# Redesigning a minibinder for a Cyanophyceae nucleotidyltransferase

The target is a nucleotidyltransferase from Cyanophyceae.

Target sequence: MRDYTERLKDIQEAITDIEKYAVRGEKAFFENELIQVWIIHHLQIIGEASSTIPESFTRLHSEIPWQDMKDFRNLVVHEYFRVNLDTVWSITQEEIPDLKQKINQILL

Starting binder sequence: SIKEMMEKVKKKFGELFAILSEVARMIRSPETGDFTREELKEIEFLLVAGMASLQKIYNILDRILKRMQ

Predicted starting complex, target first:
Amino acid sequence: MRDYTERLKDIQEAITDIEKYAVRGEKAFFENELIQVWIIHHLQIIGEASSTIPESFTRLHSEIPWQDMKDFRNLVVHEYFRVNLDTVWSITQEEIPDLKQKINQILL
Amino acid sequence: SIKEMMEKVKKKFGELFAILSEVARMIRSPETGDFTREELKEIEFLLVAGMASLQKIYNILDRILKRMQ
């Protein structure tokens, strides 16, 4: 099995974990620090997994924003308390569903 | 000064948060060995719950420090 397949499954699982609490909605996200930390933690997992996937593969799948995910993980690791929660919520609602569909297609 | 002491305390809670975050990411490592999937998920959740508590403390201290400016 290729090395990147396990990383793609890691991303897939982290998306599922995000969805478990994102479905509670925007009000719950902004009012509940556990949901905030949970979602940001799994966005970090996605970015970390993305950073280990070889360029030979990521080049073939430019529809996925590999660099943006890596950049967000780096921001969270180094500057967690400066992360904008509105940006986090936007990522979960606007970027994550698209990523989910693309990862699922690759793994089929 | 009191402000300087509170800034040091806030920084320590940020460091604790970063340590828990690092451990939580390590729990998802494929090299975690003999732990079951369920045990790893339980530990991960508890670490995230701890991080949420540390975040709350950090944010309270940050608000206090901003009012002292």

All structures and binding outcomes here are computational predictions, and none has been measured in the lab.

## F45Y

The first candidate makes the replacement F45Y in the binder's second helix, and predicted affinity is essentially unchanged. Phenylalanine rests against the target's L34 and W38, and tyrosine does the same, with no new hydrogen bond from its hydroxyl. Elsewhere, binder R28 loses a hydrogen bond to target H42 at little apparent cost. The starting design remains the parent sequence, the running best on which each candidate is built.

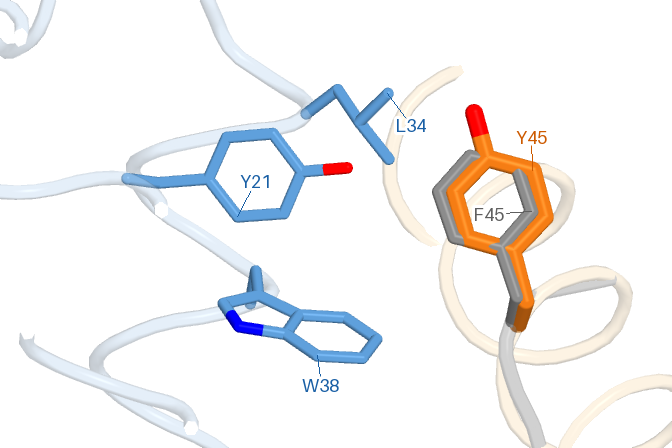
F45Y near target Y21, L34 and W38, with the old side chain in gray, the new one in orange and target residues in blue. Here and below, any dashes link polar atoms that lie close in one sampled model; the text follows the consensus of the predictions, so the two can differ.

## V48I

With V48I, also in the second helix, the calculation shows no real preference. Both side chains sit against the target's V37, W38 and H41, while binder E44 loses its packing against H41. Isoleucine is branched like valine and only one carbon larger, which may be why it fits without adding anything. The parent sequence keeps valine.

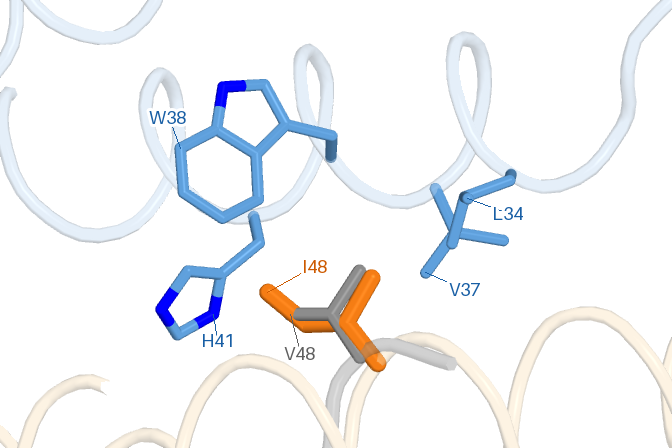
V48I beside target L34, V37, W38 and H41.

## F17L

Replacing F17 in the first helix with leucine gives a candidate predicted to bind more weakly. The phenylalanine ring spans the target's V37, Y80 and F81, whereas leucine reaches only F81. Binder Q55 also loses its hydrogen bond to target Q36 and its contact with Y80, and binder F45 comes away from target L34. A flat ring seems to cover this surface better than a branched aliphatic group, and F17L is dropped.

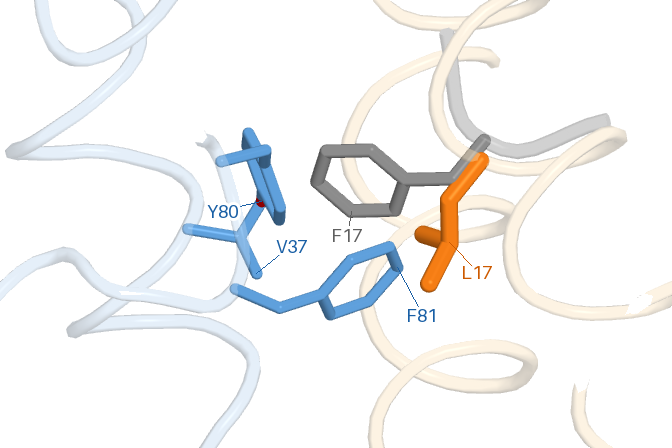
F17L with target V37, Y80 and F81.

## E44F

E44F, in the second helix, is disfavored by the calculation. Glutamate lies against target H41 and hydrogen-bonds to it. Phenylalanine trades that bond for broader contact with the target's W38, H41 and H42. In the binder's first helix, K10 gains target F81 and F13 gains Y80 and F81, while F17 loses both rings. The lost bond or the bulk of the new ring could be responsible, but the contacts don't settle it. The parent sequence stands.

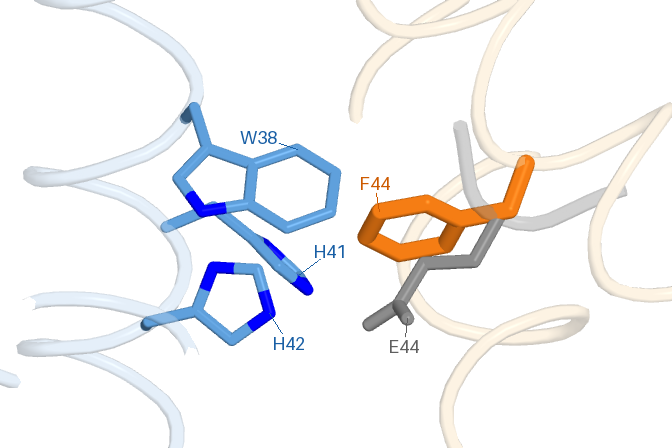
E44F alongside target W38, H41 and H42.

## A49P

The candidate carrying A49P is far inferior by the score. The original alanine, in the second helix, only grazes target L34. With proline there, the model finds no reliable placement for the binder, so there are no new contacts to compare. Proline lacks the backbone hydrogen that a helix needs for its hydrogen bonding, and it may distort this one right at the interface. Alanine stays.

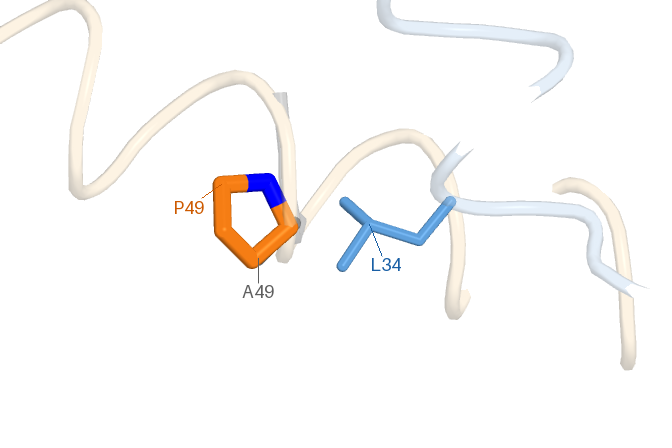
A49P next to target L34.

## T36D and E44I

Together, T36D and E44I give a higher predicted affinity. Binder position 36 lies in the loop and has no lasting contact with the target as either threonine or aspartate. At position 44, isoleucine gives up the hydrogen bond to target H41 and just brushes that residue.

The binder also shifts on the target. Its K10 now meets target F81, its F13 meets Y80 and F81, and its F17 leaves F81. Binder R25 moves away from the like-charged target R73, while binder R28 loses its salt bridge to target D17. Several of these changes also appear with E44F, so they cannot explain the gain by themselves. Neither replacement is tested alone, and both go into the new parent sequence.

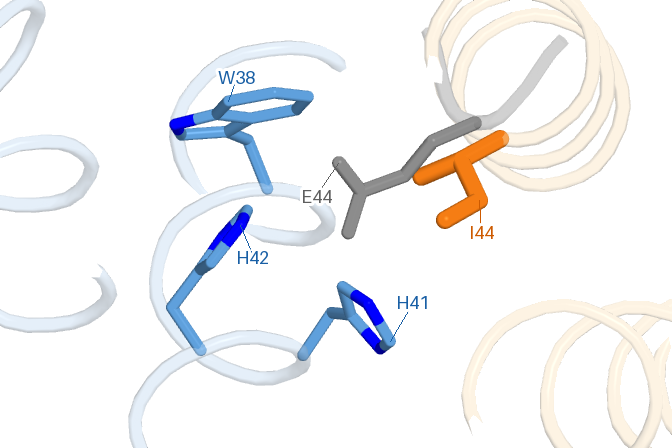
E44I with target W38, H41 and H42.

## F17H

F17H is predicted to bind more tightly than the updated parent sequence. In the shifted pose, the binder's phenylalanine lies against target V76 and V77. Histidine keeps those contacts, adds Y80 and forms a hydrogen bond to target Q44. Binder S21 gains a hydrogen bond to Q44 as well.

This site has hydrophobic residues next to a polar amide. Histidine probably suits it by offering a flat ring, which leucine lacks, along with nitrogens that can hydrogen-bond, which phenylalanine lacks. F17H is carried forward.

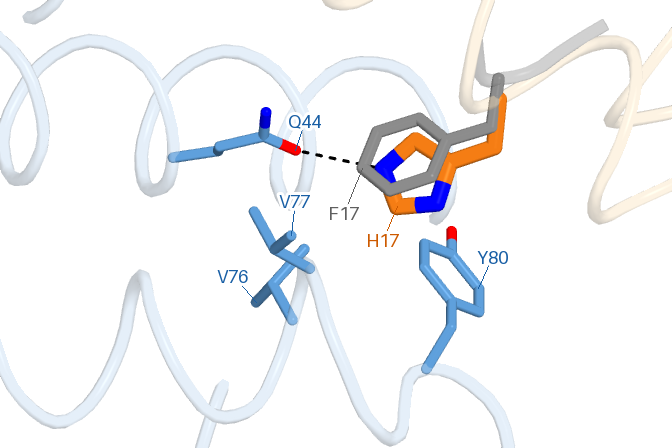
F17H among target Q44, V76, V77 and Y80.

## K10W and V48L

Combining K10W in the first helix with V48L in the second lowers predicted affinity. Tryptophan adds target Y80 to the F81 contact that lysine makes, and leucine adds target H41 to valine's V37 and W38. Their neighbors give ground, however: binder F13 gains target V37 but loses F81, binder M51 loses V37, and binder Y58 loses F81. The new side chains may be displacing useful contacts, though the blame cannot be assigned to either one. Neither is kept.

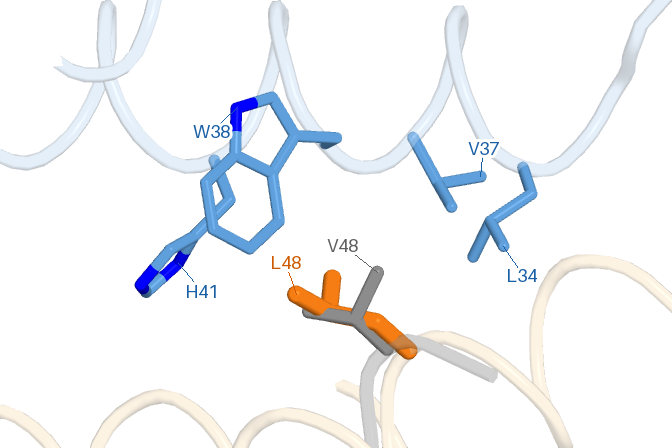
V48L against target L34, V37, W38 and H41.

## S21Q

S21Q, in the first helix, comes out about level by the score. Serine already hydrogen-bonds to target Q44, and glutamine keeps that bond while also lying against the same residue. Either polar side chain appears adequate, so the parent sequence retains serine.

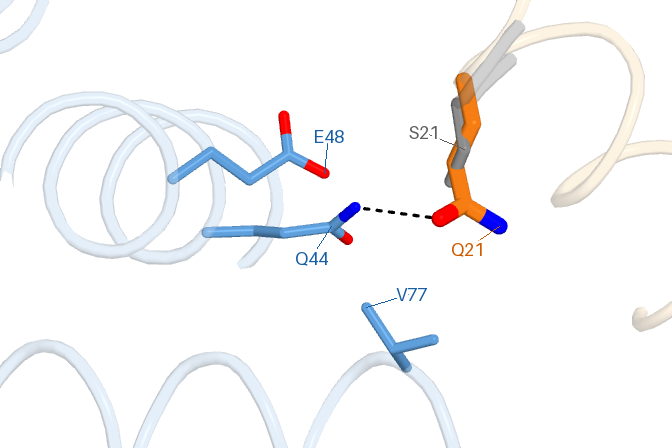
S21Q near target Q44, E48 and V77.

## A49R

The calculation strongly disfavors A49R. Like alanine, arginine makes only glancing contact with target L34, but the binder shifts and its F45 loses target W38. Arginine is normally comfortable in a helix, so the likelier problem is a long, charged side chain beside a hydrophobic surface. Taken with A49P, this suggests that the position needs something both small and helix-friendly. Alanine is retained.

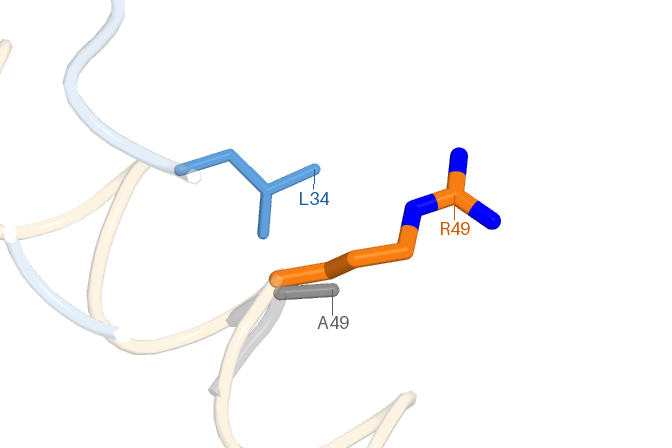
A49R beside target L34.

## F13R

Predicted affinity is much lower with F13R in the first helix. Phenylalanine contacts both Y80 and F81 on the target, while arginine holds only Y80. Binder Y58 loses F81 too, and a new contact between binder M51 and target Y80 does not appear to compensate. A flexible, charged side chain is probably a poor substitute for a ring in this aromatic cluster. The parent sequence keeps F13.

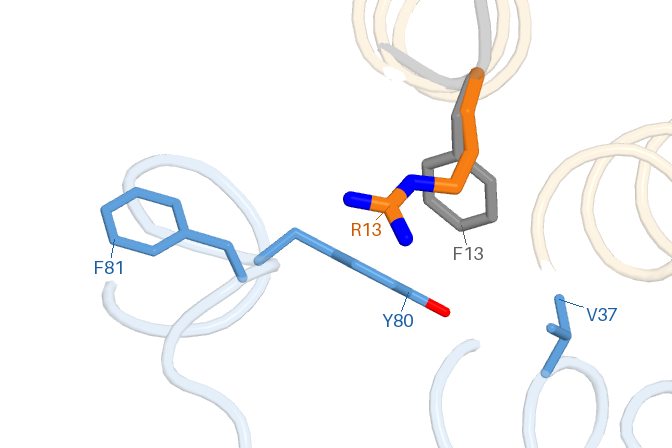
F13R with target V37, Y80 and F81.

## A24R and R25K

A candidate with A24R and R25K, both in the first helix, is predicted to bind far more weakly. A24 only skims target H41 and I45. Arginine there hydrogen-bonds to H41, forms a salt bridge with E48, and lies along the target's H41, Q44, I45 and E48. At binder position 25, the faint contact with target E48 disappears.

Binder I44 and V48 also gain target H41, and binder A52 gains target V37. Against that, binder S21 loses its hydrogen bond to target Q44, and binder R28 leaves target D10. The contacts don't readily explain so large a drop, and the effects of the replacements cannot be separated. A busier interface need not be a better one, and both are discarded.

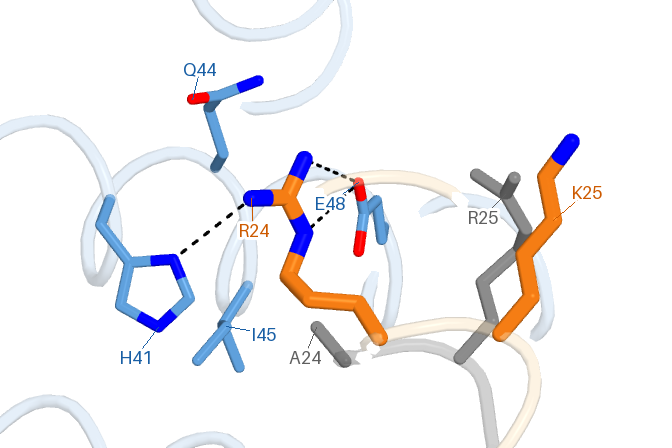
A24R and R25K near target H41, Q44, I45 and E48.

## V48F and Q55I

The pairing of V48F and Q55I in the second helix is inferior by the score. Phenylalanine keeps target V37 and W38 and adds H41. Isoleucine sits against target E33 as glutamine does, but binder N59 loses its hydrogen bond to E33. The ring may be too bulky, or a hydrophobic side chain may be a poor neighbor for the target's carboxylate. This candidate cannot distinguish the two, and the parent sequence is unchanged.

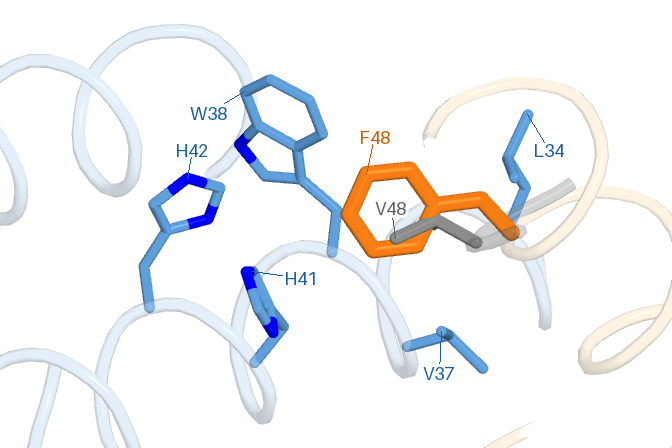
V48F with target L34, V37, W38, H41 and H42.

## F45M

F45M leaves predicted affinity about where it was. Methionine rests on target W38 just as phenylalanine does. Together with the earlier tyrosine result, this suggests that a sizable, mostly nonpolar side chain is enough here, aromatic or not. Phenylalanine stays in the parent sequence.

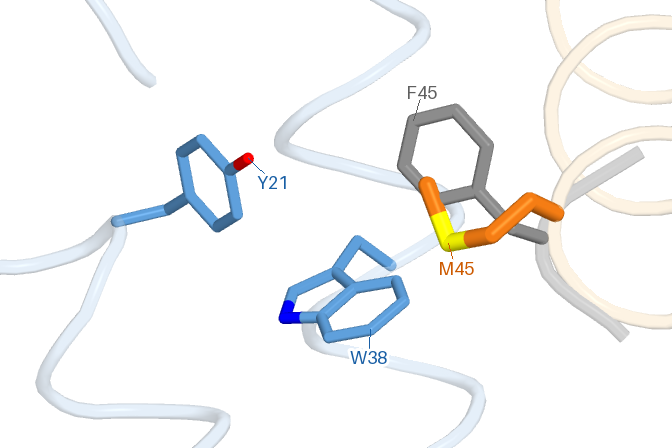
F45M near target Y21 and W38.

## K56R

The calculation rates K56R, in the second helix, much the same as the parent sequence. Lysine lies against target E33, and arginine keeps that contact and adds a salt bridge. The ion pair may bring little because lysine already places a positive charge nearby. The replacement is not adopted.

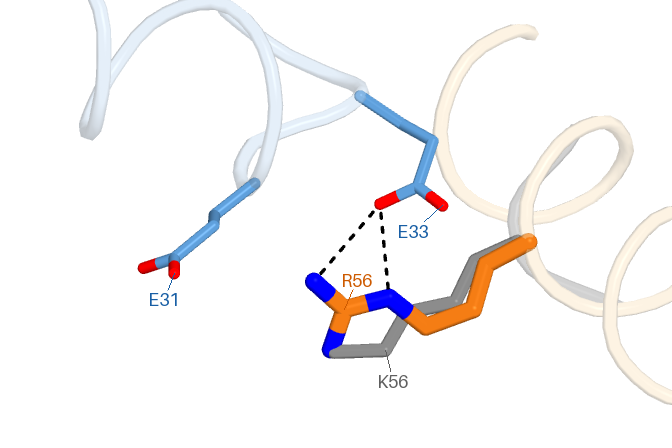
K56R beside target E31 and E33.

## S53A

With S53A, the binder is predicted to bind about as tightly as before. Neither serine nor alanine makes a persistent contact with the target from this spot in the second helix, which fits the lack of effect. Serine remains.

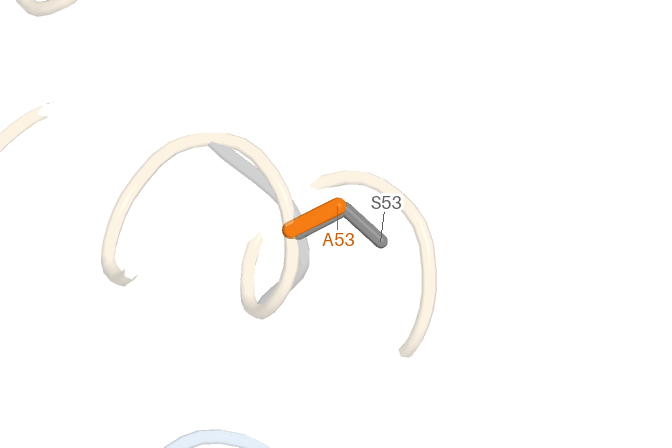
S53A, with no target residue close enough to be drawn.

## The final design

The best design overall carries F17H, T36D and E44I. It is superior to the starting design by the score, and its interface is modelled with confidence.

Final binder sequence: SIKEMMEKVKKKFGELHAILSEVARMIRSPETGDFDREELKEIIFLLVAGMASLQKIYNILDRILKRMQ

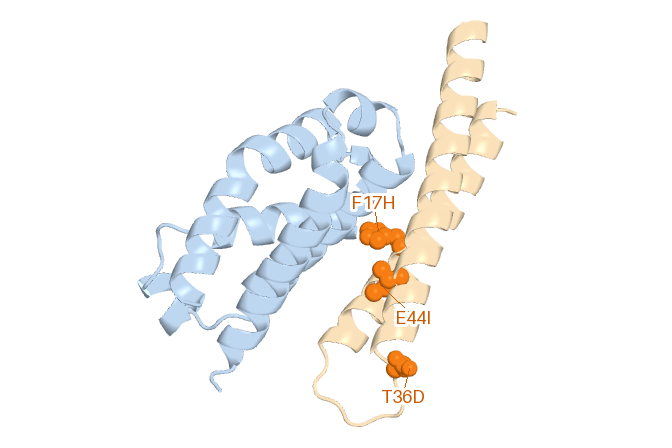
The whole final complex, with the target in pale blue, the binder in pale orange and the side chains that differ from the start as orange spheres.

## What this target wants from a binder

The predictions favor ring-shaped side chains near the target's Y80 and F81. Binder F13 contacts both, with K10 and Y58 also meeting F81, and arginine at 13 is strongly disfavored. At binder position 17, histidine does best, covering target V76, V77 and Y80 while hydrogen-bonding to Q44. Serine or glutamine at 21 can bond to the same target residue.

Across the target's L34, V37 and W38, the calculation favors hydrophobic side chains from binder positions 45, 48, 51 and 52. Position 45 accepts phenylalanine, tyrosine or methionine. Position 48 takes valine or isoleucine, while leucine and phenylalanine appear only in disfavored pairs. Alanine is preferred at 49, where proline and arginine are both very costly.

Polar residues complete the modelled interface. Binder Q55, K56 and N59 surround target E33, with arginine equally acceptable at 56, and binder R37 forms a salt bridge with target E13. Isoleucine at binder position 44 is favored in combination with aspartate at 36, whereas phenylalanine at 44 is disfavored. More generally, the predictions argue against adding bulk just to gain contacts, especially where it costs the binder those it already has with target Q44, W38 or F81.